Reading an antibody interface on a DUF3303 domain

Target, a DUF3303 domain-containing protein from the Terrabacteria group: MLFHVTHIHSPETCPAHDPEQARATFGKILGSAEEIGVKLVGAWVDGPAHTAYFVVETDSAEKLFDLFYPALDIASAEISPVEDTLALFKRRFAEQKG

Starting antibody Fv, heavy and light variable domains: VH: QVQLQESGAELVRPGASVKLSCKASGYSDNINPMNWVKQRPGQGLEWIGNIIFFFDLTNYNQKFKDKATLTVDKSSNTAYIQLSSPTSEDSAVYYCTRRHFGVFYWGQGTTLTVSA VL: DIQLTQSPALMSASPGEKVTMTCSASSSVSRMYWYQQKPRSSPKPWIYLTSKLASGVPARFSGSGSGTSYSLTISSMEAEDAATYYCQQHGQYTSTFGGGTKLELK

Modelled complex:
């Protein structure tokens, strides 16, 4: 199942100014996904907006809490289940031909 | 402008079912846990447990696992705590608290009185 | 679970005195949170992420520490600082509070 994650931190707690914190938060997230059993489909950052975006795939949504926990001290995160739009459209058009 | 709004004071008889609520507003995340905290008169703060809205995932202080049941209504962004078989020892103020960008904000507290 | 021990349980200070109270953890924690509570009021966020002051907290307050040892310091006691202070840690799944330090004006 695919999930989209919007991850926002405050300018005051921004890890860009603290390499140790960056490693302990974002480094931990990026480095531990495979071990936790979460496929990291993509990860992007908008540095000026203090926002990171992730698309992840997992068989258990609870693993996402384990994955993002290291950064919850400094950030908020919104997780949404998502579906591949192209696949959805292909499936809907195939049904209409029937 | 995050806000936690708790339900009003309750007076119940021993053994009567009681369910307290905490409505969250202004939060953009769905993964920071909502925590419940108990404080008896003149005593310190006790962490009861938490619930993560997105997952319906609960964690309990072992002391309260047979006393408290935490639930959430995602559509109203409201958390609940239900106390089983209330006794006079459950008379306390119950707070909800939730993190927003590192800072834990608190509700006003709900006073529960369990009559003799 | 991680136990938090606050010391002293009760202390008093005259206006202008430096005040330091401690919070000791039974095992290492990464952050400490502090709350101020006055009678008949909900706890107020005071210090978060170990050393950051919550909104509206006077600059005379500071927080420090790491590992198992954390402290809250008031550089110069004022009458309004008389309150009970609680420390709290948050683990991944569970959390604990210290027993509190009651600070009285002498």
């Amino acid at each position: 199942m695919l999930f989209h994650v919007t991850h926002i931190h405050s300018p005051e707690t921004c890890p860009a100014h603290d390499p140790e914190q960056a490693r302990a938060t974002f480094g931990k997230i990026l480095g531990s996904a495979e071990e936790i059993g979460v496929k990291l489909v993509g990860a992007w950052v908008d540095g000026p907006a203090h926002t990171a975006y992730f698309v992840v795939e997992t068989d258990s949504a609870e693993k996402l809490f384990d994955l993002f926990y290291p950064a919850l001290d400094i950030a908020s995160a919104e997780i949404s289940p998502v579906e591949d739009t192209l696949a959805l459209f292909k499936r809907r058009f195939a049904e209409q031909k029937g | 402008q995050v806000q936690l709004q708790e339900s009003g004071a309750e007076l119940v008889r021993p053994g009567a079912s009681v369910k307290l609520s905490c409505k969250a507003s202004g939060y953009s995340d769905n993964i920071n846990p909502m925590n419940w905290v108990k404080q008896r008169p003149g005593q310190g703060l006790e962490w009861i447990g938490n619930i993560i809205f997105f997952f319906d995932l609960t964690n309990y202080n072992q002391k309260f696992k047979d006393k408290a049941t935490l639930t959430v209504d995602k559509s109203s962004n409201t958390a609940y705590i239900q106390l089983s078989s209330p006794t006079s020892e459950d008379s306390a103020v119950y707070y909800c608290t939730r993190r927003h960008f590192g800072v834990f904000y608190w509700g006003q507290g709900t006073t529960l009185t369990v009559s003799a | 679970d991680i136990q938090l021990t606050q010391s002293p349980a009760l202390m008093s200070a005259s206006p202008g005195e430096k005040v330091t109270m401690t919070c000791s953890a039974s095992s290492s924690v990464s952050r400490m949170y502090w709350y101020q509570q006055k009678p008949r009021s909900s706890p107020k966020p005071w210090i978060y992420l170990t050393s950051k002051l919550a909104s509206g907290v006077p600059a005379r307050f500071s927080g420090s520490g790491s590992g198992t040892s954390y402290s809250l310091t008031i550089s110069s006691m004022e009458a309004e600082d008389a309150a009970t202070y609680y420390c709290q840690q948050h683990g991944q799944y569970t959390s604990t509070f210290g027993g509190g330090t009651k600070l009285e004006l002498k």

The site on the target comprised a strand from Ser76 to Ile79, a helix bearing Phe65, Asp66 and Tyr69, the connecting loop with Leu72 and Asp73, and a patch around Ile8. Residues are numbered sequentially along each chain, without an antibody numbering scheme. All structures and binding effects here were computed, and none was measured. Each design was built on the best design so far and compared with it.

The first design made heavy-chain F54L and F55I. Phe54 had touched target Phe3, Ile79 and Pro81, and Phe55 the helix from Ala61 to Phe65. Adding the pair was predicted to tighten binding, and both changes were kept. Leu54 retained only target Ile79, and Ile55 only Ala61 and Glu62, while heavy-chain Pro33 reached target Phe65. Smaller side chains may have let the neighboring loop settle better.

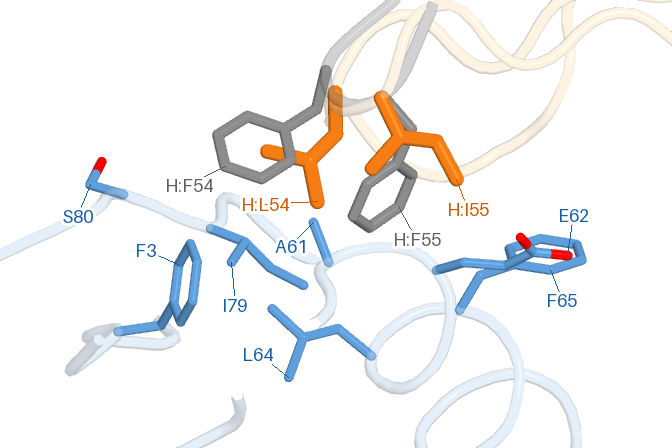
Heavy-chain F54L and F55I near target Phe3, Glu62, Phe65 and Ile79, with old side chains gray, new ones orange and target residues blue. Each close-up shows one of several predicted models, with close polar atoms joined by dashes; a bond that most other predictions lack is treated as absent in the text.

Next came heavy-chain I55T, at that helix contact, and light-chain R31W, where arginine had formed a salt bridge with target Asp73. The modelled grip stayed about the same, so neither was kept. Thr55 touched only target Ala61, and Trp31 lay against Asp73. Heavy-chain Arg99 gained a salt bridge to that aspartate, perhaps compensating.

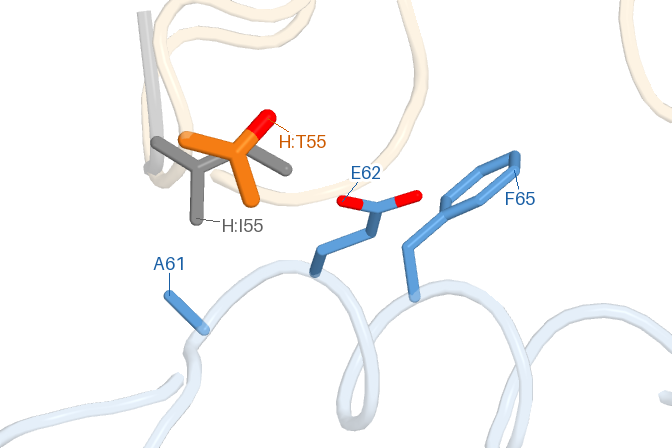
Heavy-chain I55T beside target Ala61, Glu62 and Phe65.

Heavy-chain P33T replaced the proline against target Phe65, and light-chain R31S the arginine paired with Asp73. Predicted binding fell sharply. No reliable bound arrangement emerged, so there were no contacts to explain the loss.

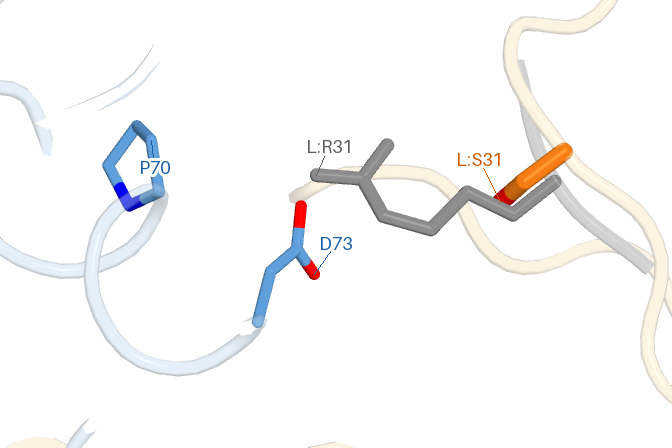
Light-chain R31S near target Pro70 and Asp73.

Heavy-chain S28N and F101K followed. Ser28 had grazed the target strand, and Phe101 had rested on target Ile8, His9, Ser10, Ala75 and Ser76. The pair was a predicted improvement and was carried forward. Asn28 packed against target Glu78, while Lys101 held residues 8 to 10 and hydrogen-bonded through its backbone to Ser76. Heavy-chain His100 also bonded to that serine, and Arg99 bridged to target Asp73. Lysine's long, flexible chain may suit this partly polar patch, although either change could have been responsible.

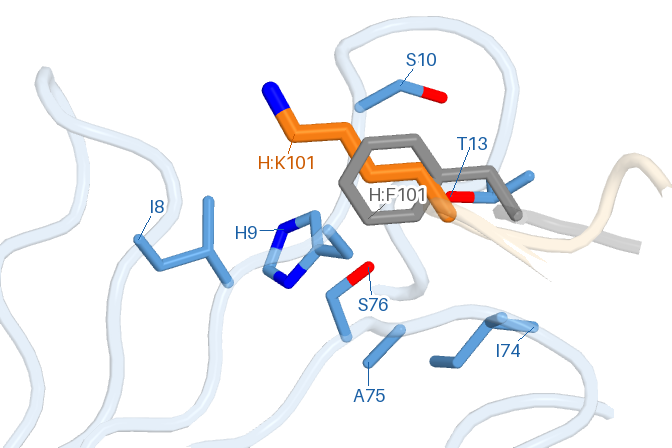
Heavy-chain F101K with target Ile8, His9, Ser10 and Ser76.

Light-chain Y33G and Y93D removed two tyrosines. Tyr33 had only brushed target Asp73, whereas Tyr93 had packed on Phe65 and hydrogen-bonded to Asp66. Binding held roughly steady in the model, and the pair was dropped. Neither new residue made a lasting contact, but light-chain Leu49 gained target Thr13 and Ile74. Both rings seemed dispensable in this combination.

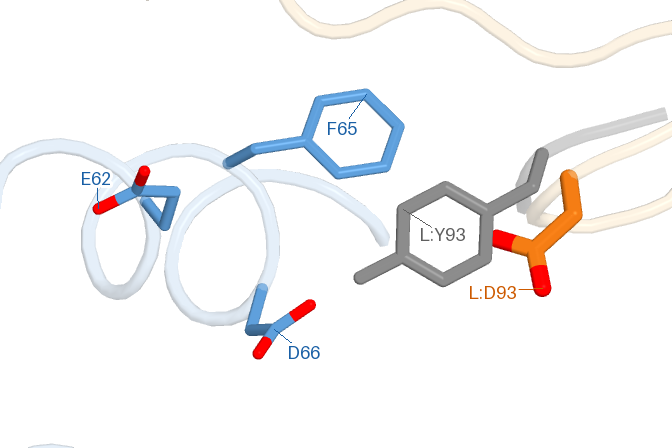
Light-chain Y93D near target Glu62, Phe65 and Asp66.

Heavy-chain R99Y replaced an arginine that touched target Leu72 and paired with Asp73, while light-chain Y33R put one at the edge of Asp73. Together they were expected to weaken binding. Arg33 did form a salt bridge to the aspartate, and Tyr99 packed against it, but heavy-chain Asn32 lost target Leu72. Supplying the charge from another position apparently did not replace the original arrangement.

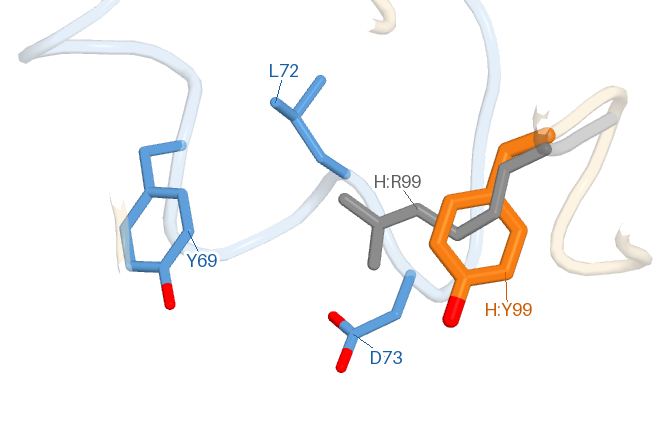
Heavy-chain R99Y beside target Tyr69, Leu72 and Asp73.

Another design combined heavy-chain I31W with light-chain Y93L. Ile31 had nestled among target Phe65, Leu72, Ala77 and Ile79, and Tyr93 had met Phe65 and Asp66. The predicted grip loosened greatly. Trp31 additionally reached target His7, Phe68 and Ala71, but heavy-chain Asp29 lost its bond to the strand, and Leu93 kept only target Phe65. Since Tyr93 had been removed before at little cost, crowding by tryptophan was the likelier cause.

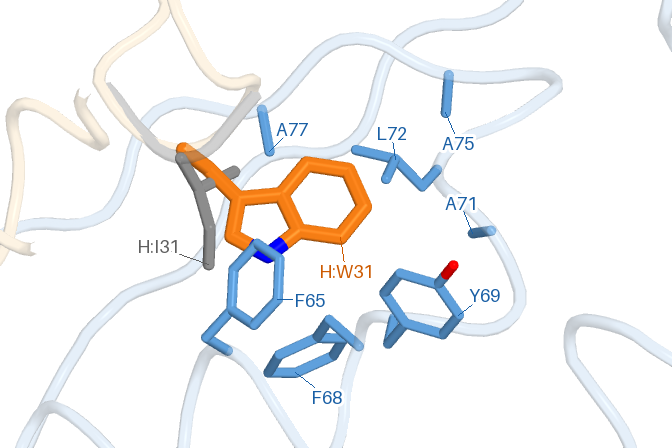
Heavy-chain I31W among target Phe65, Phe68, Leu72 and Ala77.

Heavy-chain P33I revisited the contact with target Phe65, alongside light-chain K52Y, where lysine had bonded to the backbone of target Glu12. Computed binding went down. Ile33 still met Phe65, and Tyr52 touched target Thr13 and bonded to Asp18. However, heavy-chain Asn28, Asp29 and Asn32 each lost a contact, suggesting that proline had helped shape their loop.

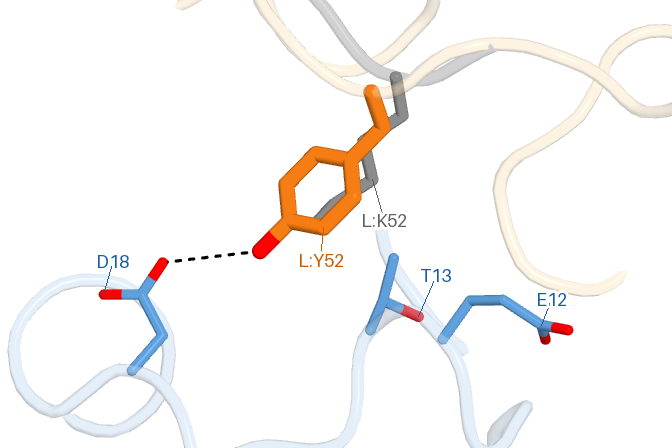
Light-chain K52Y near target Glu12, Thr13 and Asp18.

Heavy-chain N32H was paired with light-chain R31L. Asn32 had touched target Leu72 and bonded to the backbone of Ala75, and Arg31 had bridged to Asp73. This was a large predicted setback. His32 bonded to the backbones of both Leu72 and Ala75, but Leu31 offered Asp73 no charge, and heavy-chain Lys101 lost target Ile8 and His9. The extra hydrogen bond may have come at the expense of the wider fit.

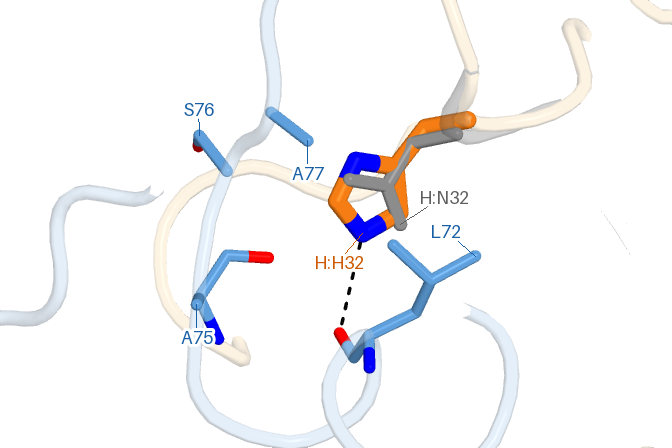
Heavy-chain N32H with target Leu72, Ala75 and Ser76.

Heavy-chain N30H and light-chain R31H were then tried. Asn30 had bonded to the target backbone at Ala77 and Ile79 and touched Glu78, while Arg31 had paired with Asp73. Binding dropped, according to the model. His30 preserved the strand bonds, but light-chain His31 scarcely reached Asp73, and heavy-chain Ile31 lost target Phe65 and Ile79. Lost charge pairing and poorer packing could both have contributed.

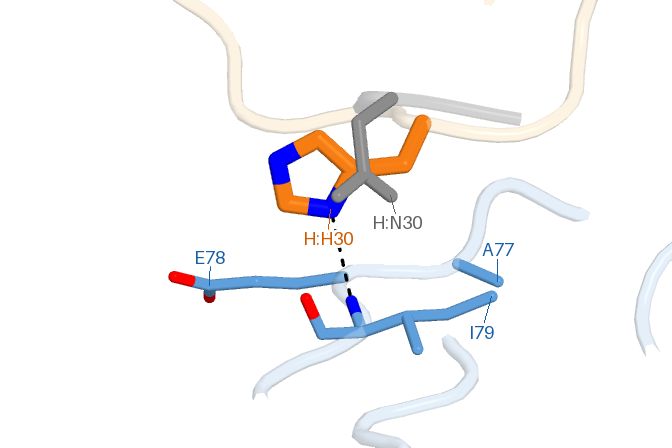
Heavy-chain N30H along target Ala77, Glu78 and Ile79.

Heavy-chain N32Q lengthened the amide at target Leu72 and Ala75, and light-chain L49Q replaced a leucine lying against Asp73. Adding both was predicted to make binding much weaker. Gln32 bonded to the backbone of Leu72 and Ala75, and Gln49 to that of Asp73, but heavy-chain Arg99 lost its salt bridge. The new bonds may not have repaid the cost of shedding water from polar groups.

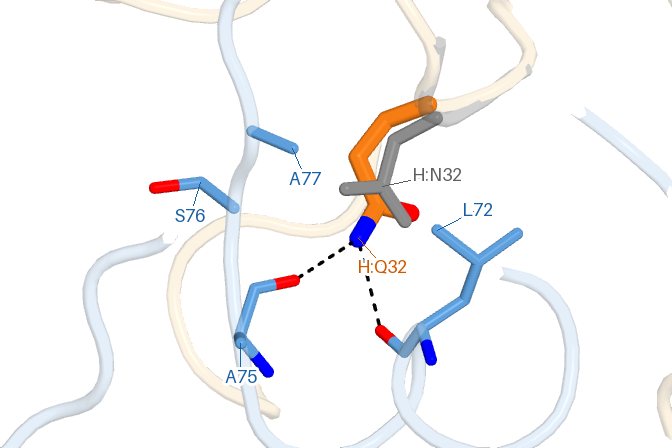
Heavy-chain N32Q beside target Leu72, Ala75 and Ser76.

Heavy-chain N30Y and N32S altered the two asparagines bonded to the target backbone, at Ala77 and Ile79 and at Ala75 respectively. The modelled grip became far looser. Tyr30 made no stable contact, Ser32 hardly reached target Leu72, and heavy-chain Leu54 left target Ile79. The loop had probably lost its alignment with the strand.

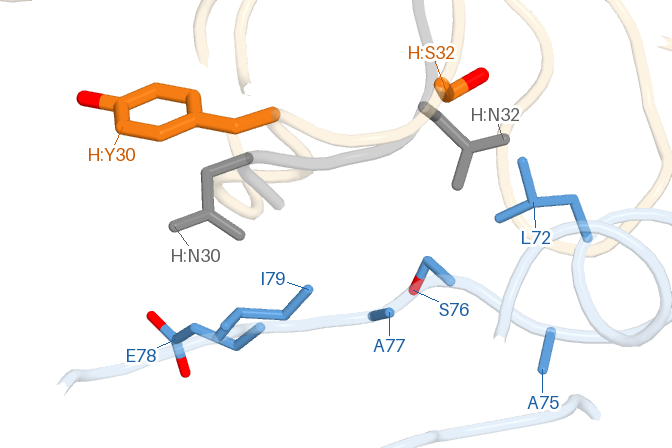
Heavy-chain N30Y and N32S with target Leu72 and Ala75 through Ile79.

Heavy-chain N32M, at target Leu72 and Ala75, came with light-chain Y93H, at target Phe65 and Asp66. Predicted binding was far lower. Met32 packed on Leu72 without bonding to the backbone, and His93 only skimmed Phe65. Methionine's side chain cannot donate a hydrogen bond, which plausibly mattered here.

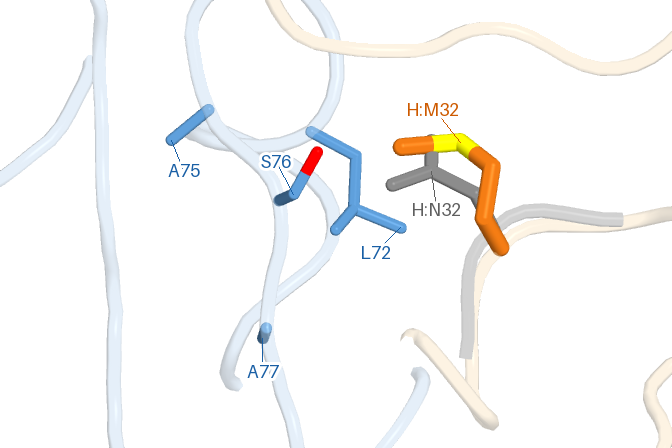
Heavy-chain N32M near target Leu72 and Ala75.

Heavy-chain L54I changed the contact with target Ile79, and light-chain R31F the partner of target Asp73. The combination was a major setback in the prediction. Both new residues touched the same partners, but the salt bridge vanished and heavy-chain Asn32 lost its bond to target Ala75. Because tryptophan had been tolerated at light-chain 31, the missing charge was probably only part of the explanation.

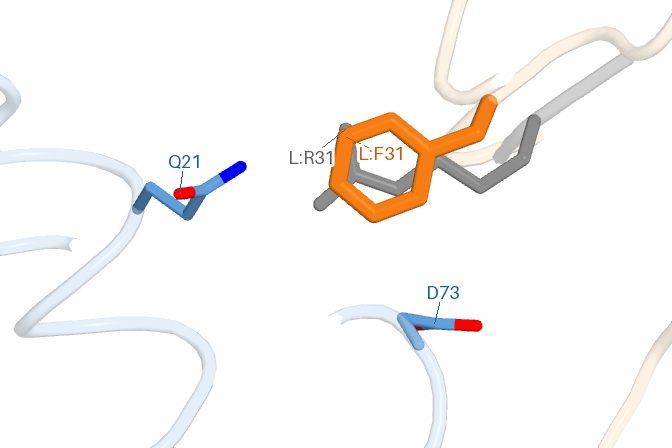
Light-chain R31F near target Gln21 and Asp73.

Heavy-chain N32Q returned at target Leu72 and Ala75, now with light-chain Q92R. Gln92 had touched target Phe65 and Tyr69 and hydrogen-bonded to Asp66 and Tyr69. Modelled binding rose, and both changes were kept. Gln32 again made its backbone bonds, while Arg92 formed a salt bridge with Asp66 and stayed against Tyr69, a natural setting for a long, positive side chain. The opposite outcomes with N32Q pointed to its partners: Q92R may have helped, L49Q may have hurt, or both.

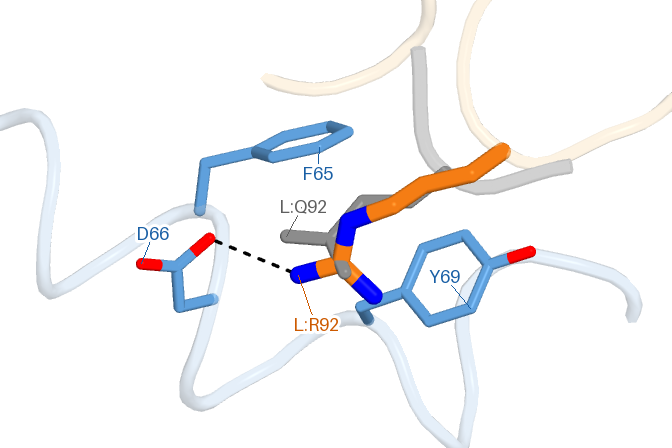
Light-chain Q92R with target Phe65, Asp66 and Tyr69.

Heavy-chain Q32H replaced the glutamine bonded to target Leu72 and Ala75, and heavy-chain G102L a glycine just brushing Asp73 and Ile74. Binding was expected to be much weaker. His32 kept the bonds, and Leu102 reached target Ser10, Glu12, Thr13 and Ile74. Yet heavy-chain Tyr27 lost target Thr6, Ile8 and Ser76, as though the added bulk had displaced it.

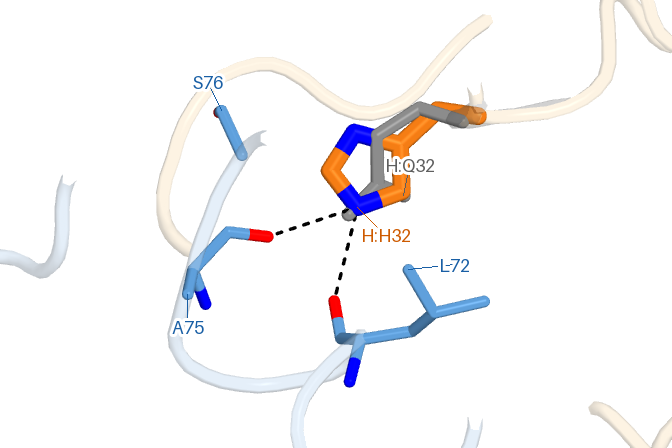
Heavy-chain Q32H beside target Leu72, Ala75 and Ser76.

Heavy-chain K101W and light-chain L49Y introduced aromatic rings where Lys101 had met target residues 8 to 10 and Ser76, and Leu49 had met Asp73. The predicted grip loosened. Trp101 spread over target Ile8 through Pro11 and Ala75 but lost the Ser76 bond, while Tyr49 added target Gln21 and Ile74. Heavy-chain Tyr27 again lost its hold, suggesting another unfavorable trade of existing contacts for new ones.

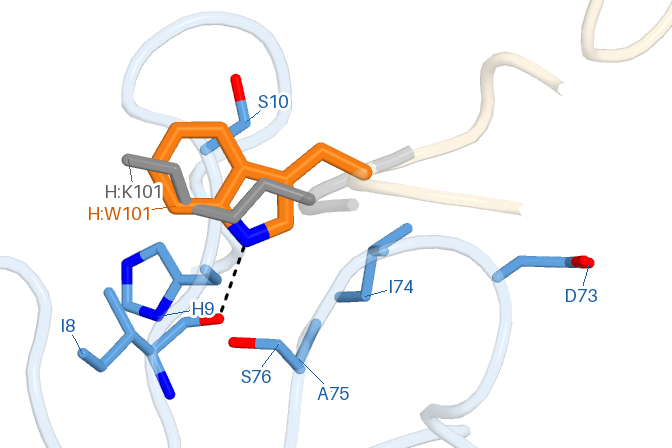
Heavy-chain K101W with target Ile8, His9, Ser10, Ala75 and Ser76.

The best design overall carried heavy-chain S28N, N32Q, F54L, F55I and F101K with light-chain Q92R. It was predicted to bind far better than the start, with a confidently modelled interface.

Final sequence: VH: QVQLQESGAELVRPGASVKLSCKASGYNDNIQPMNWVKQRPGQGLEWIGNIIFLIDLTNYNQKFKDKATLTVDKSSNTAYIQLSSPTSEDSAVYYCTRRHKGVFYWGQGTTLTVSA VL: DIQLTQSPALMSASPGEKVTMTCSASSSVSRMYWYQQKPRSSPKPWIYLTSKLASGVPARFSGSGSGTSYSLTISSMEAEDAATYYCQQHGRYTSTFGGGTKLELK

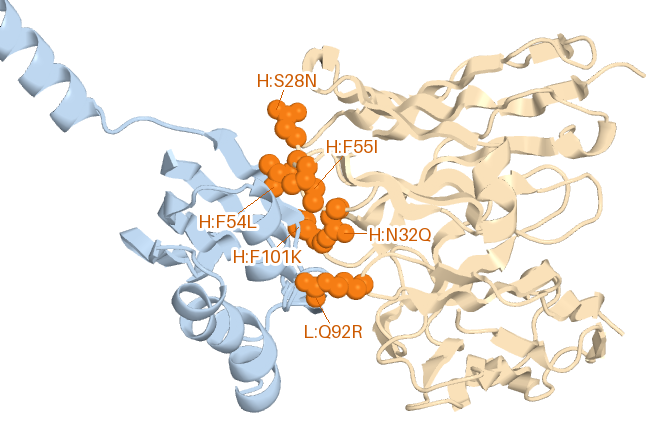
The final complex, with the target pale blue, the binder pale orange and side chains that differ from the start as orange spheres.

For this target, the predictions favored a heavy-chain loop that satisfied exposed backbone: Asn30 along target Ala77 and Ile79, an amide at heavy-chain 32 reaching target Leu72 and Ala75, and heavy-chain Tyr27 bonded to target Thr6 and Glu78. They favored moderate aliphatic side chains on the hydrophobic face, with heavy-chain Ile31 against target Phe65 and Leu72, Leu54 on target Ile79, and Ile55 on the helix. Heavy-chain Lys101 suited the patch at target Ile8. Arginine suited the acidic positions, with light-chain Arg92 at target Asp66, and light-chain Arg31 and heavy-chain Arg99 at target Asp73.

The predictions argued against extra bulk at heavy-chain 30, 31, 101 and 102, against replacing heavy-chain Pro33 or light-chain Leu49, and against giving up the amide at heavy-chain 32. Because changes always came in pairs, each individual preference remains an inference. The recurring caution was that a side chain could gain contacts while the predicted interface as a whole got worse.